# Minibinder design against an Eggerthella SGNH hydrolase-type esterase domain-containing protein

Target sequence: MTQLGLWSEFFPGCTVINRGIGSDVSEGVLNRLDSVSDCRPDIVFLMIGVNDLATGVPEATTVANVKKIVESLLVSLPDTTIVIQSVLPAEDVDEVAILRLNESYEEIASEYVSVEYLNLHPLFLVDGERNADLYSADGVHLVGAGYETWLNALLDCPAIE

Starting binder, 63 residues: SDFDRRPEKLADKIVAIIMPYPGPDGREAEIYFLDFRPAAENGISPAEAFRRFFRFLAERANQ

Modelled complex:
Amino acid sequence: MTQLGLWSEFFPGCTVINRGIGSDVSEGVLNRLDSVSDCRPDIVFLMIGVNDLATGVPEATTVANVKKIVESLLVSLPDTTIVIQSVLPAEDVDEVAILRLNESYEEIASEYVSVEYLNLHPLFLVDGERNADLYSADGVHLVGAGYETWLNALLDCPAIE
Amino acid sequence: SDFDRRPEKLADKIVAIIMPYPGPDGREAEIYFLDFRPAAENGISPAEAFRRFFRFLAERANQ
């Protein structure tokens, strides 16, 4: 999927490869896990589920898919650390449903020694509500300040340190 | 001074980031692989390379 070899030329401190998955929901990631495992990553940061909720995929289905993703990666990549990242707040997505997914994701992580949970969600709130300053006008995609918030959390994550 | 040593934890590592946002080619989710093995060769710390990658994402998102 690296149609733009320019990615590696822009980032001399690391080689960057983009491989699209073909779906923004958990089932899509599950069906394309060879795209992840073929590159033999040492650490996998997984964020998925906001679009499952936005499109009406049942929460139980989403949780089952994420668990299957994690289990399959642990089989194919036995030396890899997996970091499940919380689903971020999103406009027009039920916040209570997001919090329930995130509780389930934390529970999945607790089942495996090589799986960690990174709770990003609170970093995207201000006064208990979604911090609109971190998002584009659609309320789902992040702007630069949102990516900066995410970066700072990743740099402090124990899996990287 | 300890900040100068954080890049060592990422040295020789490949990091995959799976995110639910479409990439520049209109695909629905993206996987980015950041291979930090060349970082020391270029004199750029892995943490700085990570920052440059996210800065690129941020700039794209602001367009």

In the starting complex, binder strand 1 paired with the target backbone from D42 to M47, and strand 2 with the stretch from T15 to R19. Binder helix 3 covered hydrophobic target residues including F11, Y147, W150 and L151, while helix 1 lay against the target's C-terminus. All structures and binding effects here are computed and would need testing in the lab.

Mutations always refer to the binder. Each design was compared with the baseline, the best sequence up to that point.

## Design 1

R6A, E28L, E30K and L34I left predicted binding essentially unchanged. Binder A6 gave up the arginine's salt bridge to target E161, and K30 traded a hydrogen bond to target N18 for contact with D24. Binder L28 only grazed the surface, while I34 shifted from target C14 to V16. The lost polar bonds were apparently dispensable or compensated.

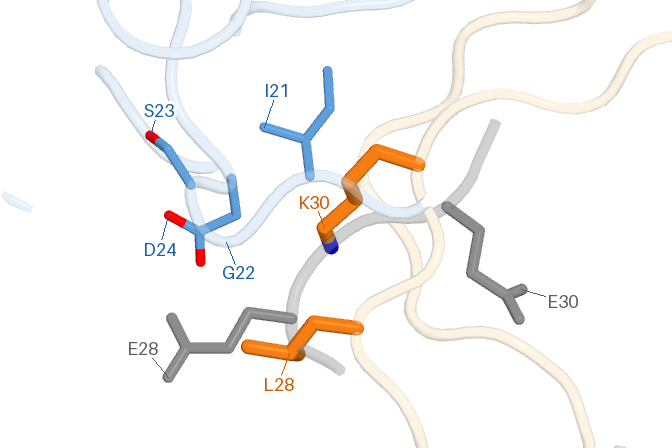
E28L and E30K near target I21, G22 and D24, with the old binder overlaid on the new pose, old side chains gray, new ones orange and target residues blue. Each close-up shows one of several predicted models, with close polar atoms joined by dashes; a bond that most other predictions lack is treated as absent in the text.

## Design 2

With V15T, A16S, N42Q and R52F, predicted binding was reduced. Binder T15 kept target F45 but lost I43, and S16 retained the alanine's contacts. Binder Q42 drew away from target P12, and F52 found no lasting partner. Placing hydroxyl groups among nonpolar side chains may have weakened strand 1.

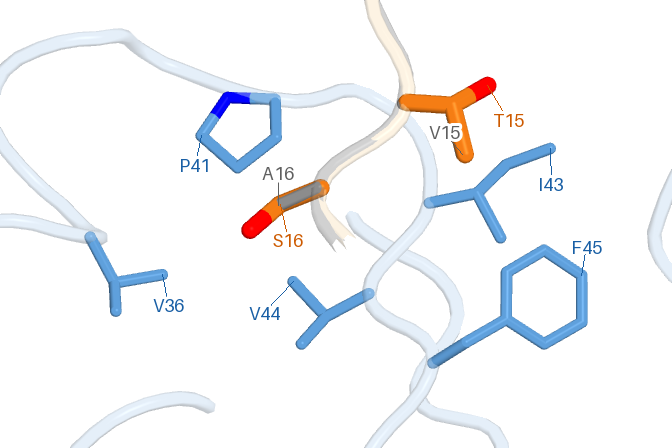
A16S and V15T beside target P41, I43, V44 and F45.

## Design 3

R27H, A49D, A61V and N62S made no real difference to predicted binding. Binder D49 added hydrogen bonds to the backbone of target G13 and C14, and H27 reached target G20. Meanwhile, binder V61 lost target V143 and S62 lost the hydrogen bond to G144, so gains and losses may have cancelled.

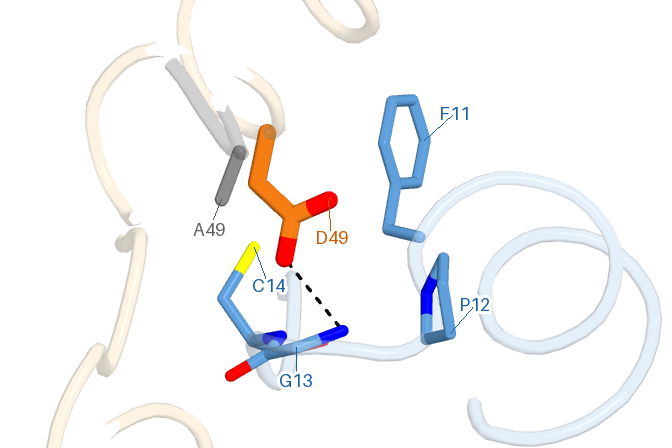
A49D next to target G13 and C14.

## Design 4

The combination K9H, Y21K, E30M and I31W reduced predicted binding. Binder Y21 had rested on target H141, L142 and W150, a largely ring-lined surface that lysine hardly reached. Binder H9 and M30 also shed their predecessors' hydrogen bonds. The bulky W31 touched more of the target, including V29 and R32, but evidently did not offset the losses.

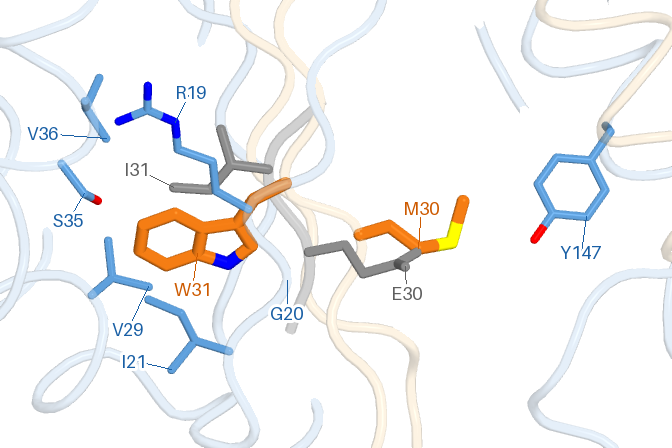
I31W and E30M with target R19, I21, V29 and V36.

## Design 5

After A16I, E28S and F54R, predicted binding was about the same. Binder I16 reached target V36 and C39 but left V44, and S28 made little contact. Binder R54 gave up the phenylalanine's packing on target Y147, W150 and L154, instead forming a salt bridge with E148 and a hydrogen bond with N152. Polar bonds may thus have substituted for hydrophobic contact.

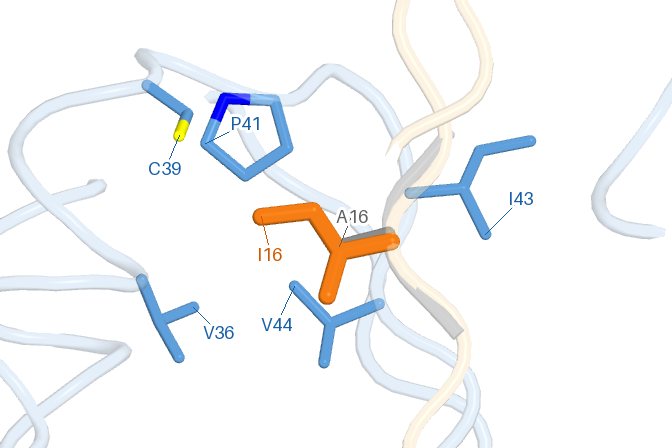
A16I among target V36, C39, P41 and V44.

## Design 6

A16I, A29L and F36Y together reduced predicted binding. Binder I16 again gained target V36 and lost V44, L29 added packing on target I21, D24, V29 and I48, and Y36 stayed on target C14. Nearby, binder F33 lost target V36 and P41, perhaps crowded by the isoleucine. The contacts did not single out a cause.

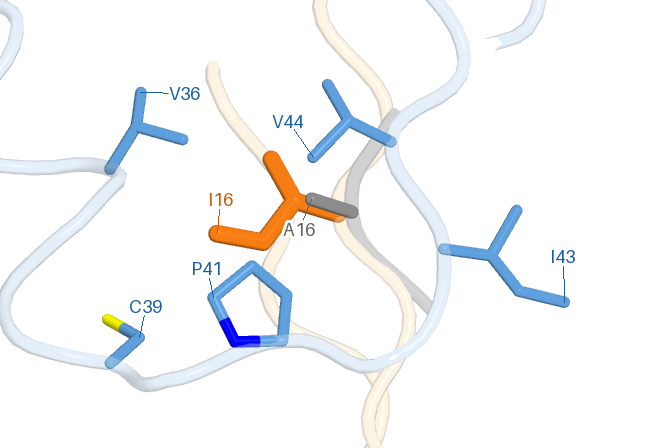
A16I facing target V36, P41 and I43.

## Design 7

Predicted binding was unchanged by K9V, I18V, E30N and A61V. Binder V18 preserved both the backbone pairing and the packing on target V29 and L46, while N30 still hydrogen-bonded to target N18. Binder V9 lost a hydrogen bond to target E161 and V61 lost V143, but both stayed in contact with the target. Such modest changes seemed tolerable.

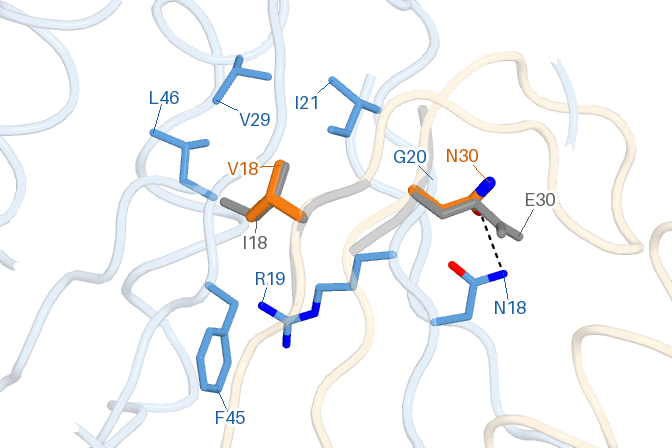
I18V and E30N near target N18, V29 and L46.

## Design 8

I18M, P22R and F33R improved predicted binding, and this design became the baseline. Binder M18 extended the isoleucine's packing to target I48, although it lost the backbone bond to M47. Binder P22 had only brushed target H141, whereas R22 hydrogen-bonded to Y147. Binder R33 lost target V36 and P41 but bonded to the backbone of C39. Arginine's long aliphatic stem and polar tip plausibly suited these spots, though no mutation was tested alone.

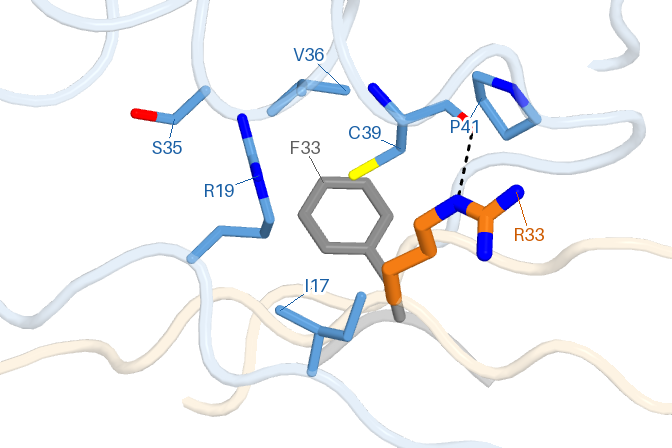
F33R alongside target I17, R19 and C39.

## Design 9

R27I, D35F, F36Y and R51K sharply reduced predicted binding, and the complex could not be modelled with confidence. In the baseline, binder R27 had paired with target D24 and touched N51, D35 had paired with T15, F36 had rested on C14 and R51 on L151. Making two charged positions hydrophobic may have unsettled the binder, but no reliable contacts were available to check this.

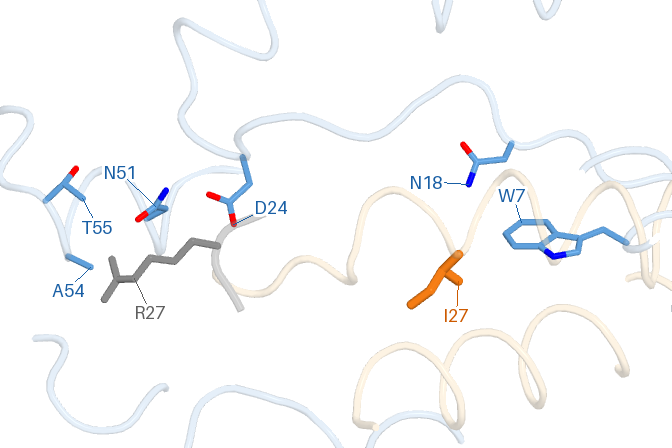
R27I near target D24 and N51, with the variant overlaid on the baseline pose.

## Design 10

With L10M, R27T and A39N, predicted binding was greatly reduced. All three positions lost their target partners: I160 for binder residue 10, D24 and N51 for residue 27, and G13 for residue 39. Binder K9 also left target I160 and E161. Losses so far apart suggested a general shift in how the binder sat.

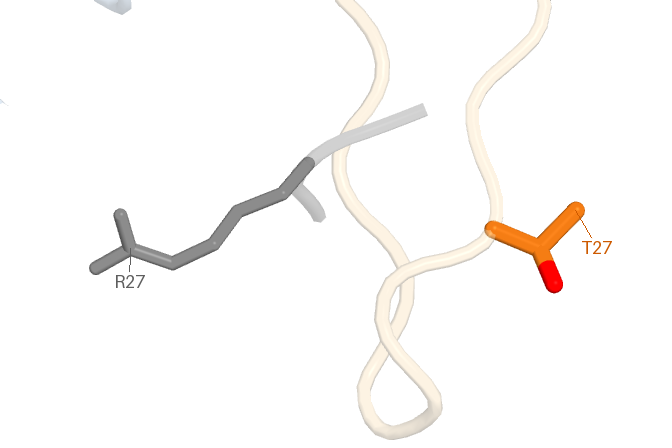
R27T with the old binder overlaid on the new pose and no target residue near enough to draw.

## Design 11

I14N, M18I and A58V reduced predicted binding. Binder N14 gained a hydrogen bond to the backbone of target R40 but lost packing on P41 and pairing with I43, possibly fraying strand 1. Restoring binder I18 recovered the backbone bond to target M47 while losing I48. Binder V58 moved from target Y147 to G144.

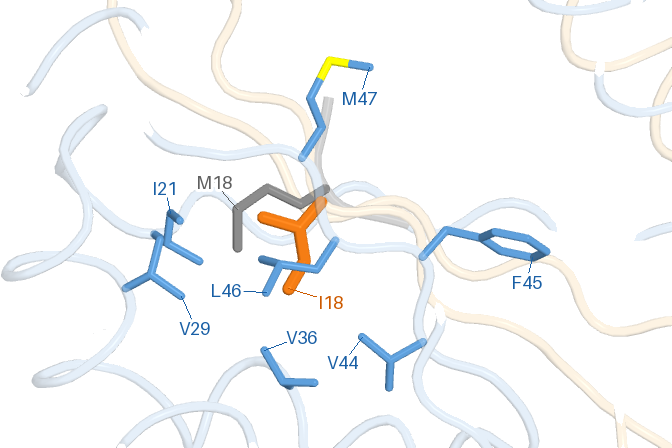
M18I among target V29, V36, L46 and M47.

## Design 12

A16I, A29V, F56L and A61S improved predicted binding and were carried forward as the new baseline. Binder I16 added target V36 and V44 to the alanine's C39 and P41, filling out a hydrophobic patch. Binder V29 gained packing on the target's own V29, and its backbone partner changed from G22 to G20 as the adjoining strand shifted register. Binder L56 kept target W7 and exchanged F11 for F10, while the S61 hydroxyl turned packing on target Y147 into a hydrogen bond.

A16I had brought no gain in designs 5 and 6, both of which had F33. The flexible R33 may have left it more room, or the other mutations may have supplied the benefit.

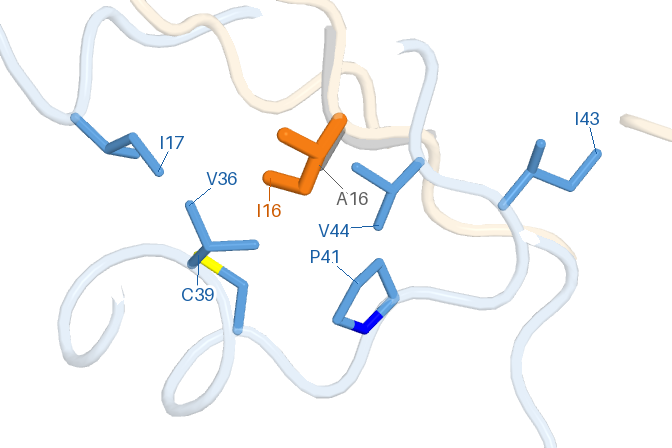
A16I surrounded by target V36, C39, P41 and V44.

## Design 13

L10I, Y21L and F36D greatly reduced predicted binding, leaving no trustworthy model of the complex. Binder Y21 had packed on target M47, V50, L88 and W150 and hydrogen-bonded to the L88 backbone, which a leucine side chain cannot do. F36D put a charge where a ring had met target F11, and L10I altered the residue against target I160. Any of these could have contributed.

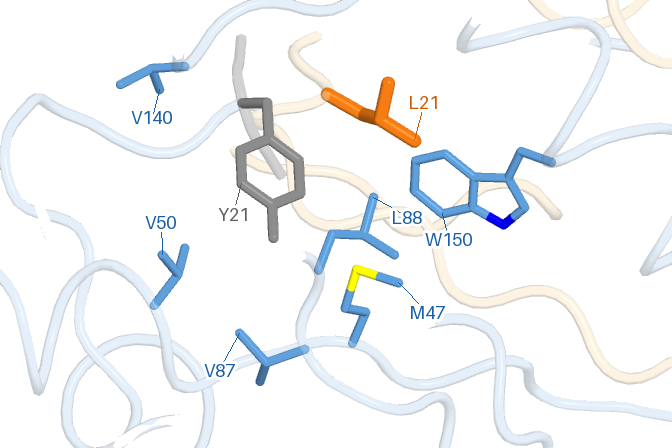
Y21L near target M47, V50, L88 and W150, with the variant overlaid on the baseline pose.

## Design 14

Predicted binding was reduced with I31F, I44F and R52Y. Binder F31 lost the isoleucine's packing and backbone pairing with target I17, F44 lost target P12, and Y52 lacked the arginine's hydrogen bond to the backbone of target F10. Binder Y21 also slipped off target M47, V50 and L88, suggesting that the added rings disturbed the wider fit.

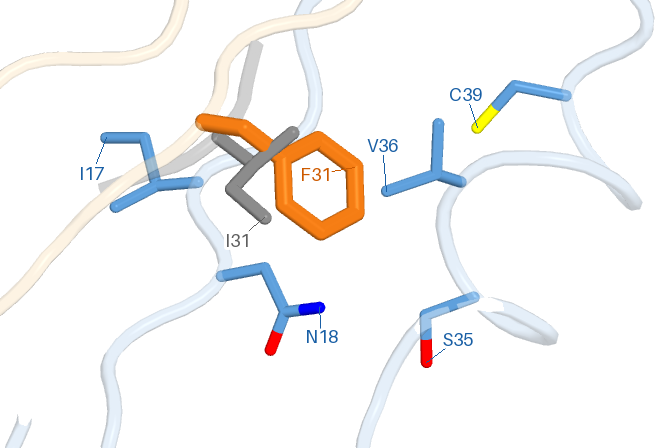
I31F beside target I17, N18 and V36.

## Design 15

R22Y, I31Y and A58W reduced predicted binding. Binder Y22 exchanged the hydrogen bond to target Y147 for contacts with V140 and H141. Binder Y31 kept the isoleucine's partners, and W58 added target V143 and G144. Despite these gains, binder Y21 again lost target M47, V50 and L88, which may have mattered more.

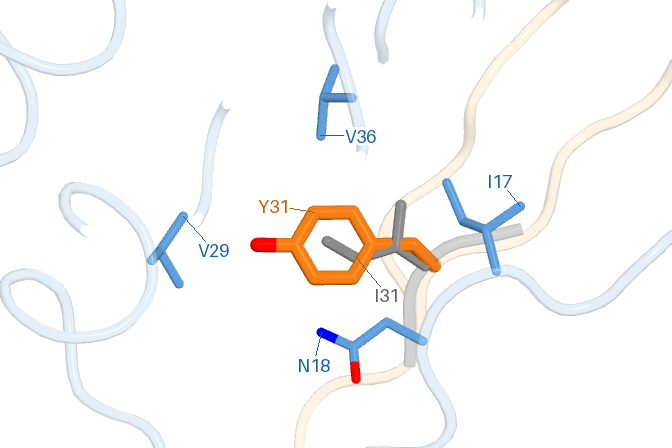
I31Y next to target I17, N18 and V36.

## Design 16

L10D, F53Y and L57I led to much reduced predicted binding, with no dependable placement of the binder. In the baseline, binder L10 had touched target I160, F53 had nestled against W7, F11 and C14, and L57 had met Y147. Adding a charge and a hydroxyl at nonpolar contacts was probably costly, though the individual effects remained unknown.

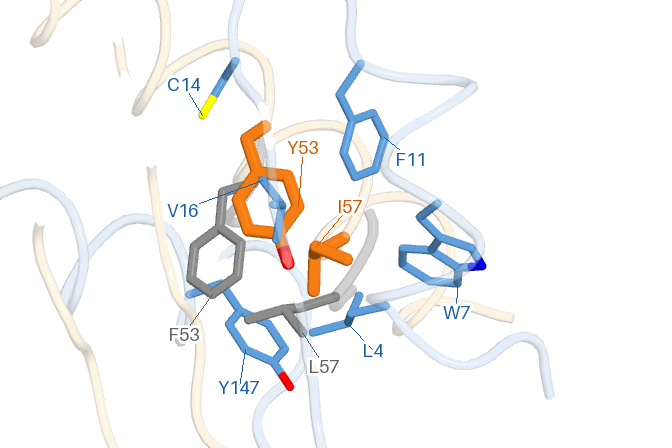
F53Y and L57I near target W7, F11, C14 and Y147, with the variant overlaid on the baseline pose.

## Final design and target preferences

The best sequence was design 12: SDFDRRPEKLADKIVIIMMPYRGPDGREVEIYRLDFRPAAENGISPAEAFRRFFRLLAERSNQ

It carried A16I, I18M, P22R, A29V, F33R, F56L and A61S. Its interface was modelled confidently, and predicted binding was greatly improved over the start.

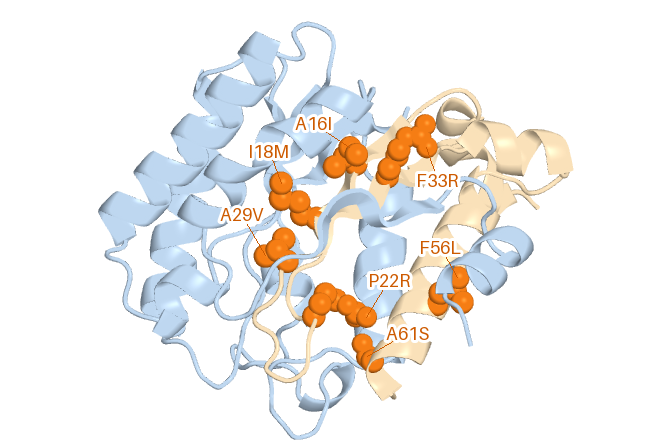
The final complex, with the target pale blue, the binder pale orange and side chains that differ from the start as orange spheres.

The predictions favored two binder strands paired with the target backbone. Strand 1 suited nonpolar residues at positions 14 to 18, facing target V29, V36 and P41 to L46. Binder Y21 supplied a ring and a hydrogen bond near target L88 and W150. On helix 3, binder F50, F53, F54, L56 and L57 covered the hydrophobic surface around target W7, F11, Y147 and L151, although arginine at 54 was tolerated in one combination. Binder R22 and S61 offered polar partners to target Y147.

Because mutations came in groups, the cautions remain tentative. The predictions favored keeping binder L10, Y21 and F36, plus R27 once it had engaged the target. They disfavored polar residues at binder positions 14 to 16, aromatics at 31 and 52, and anything larger than alanine at 58, especially where added bulk might dislodge Y21.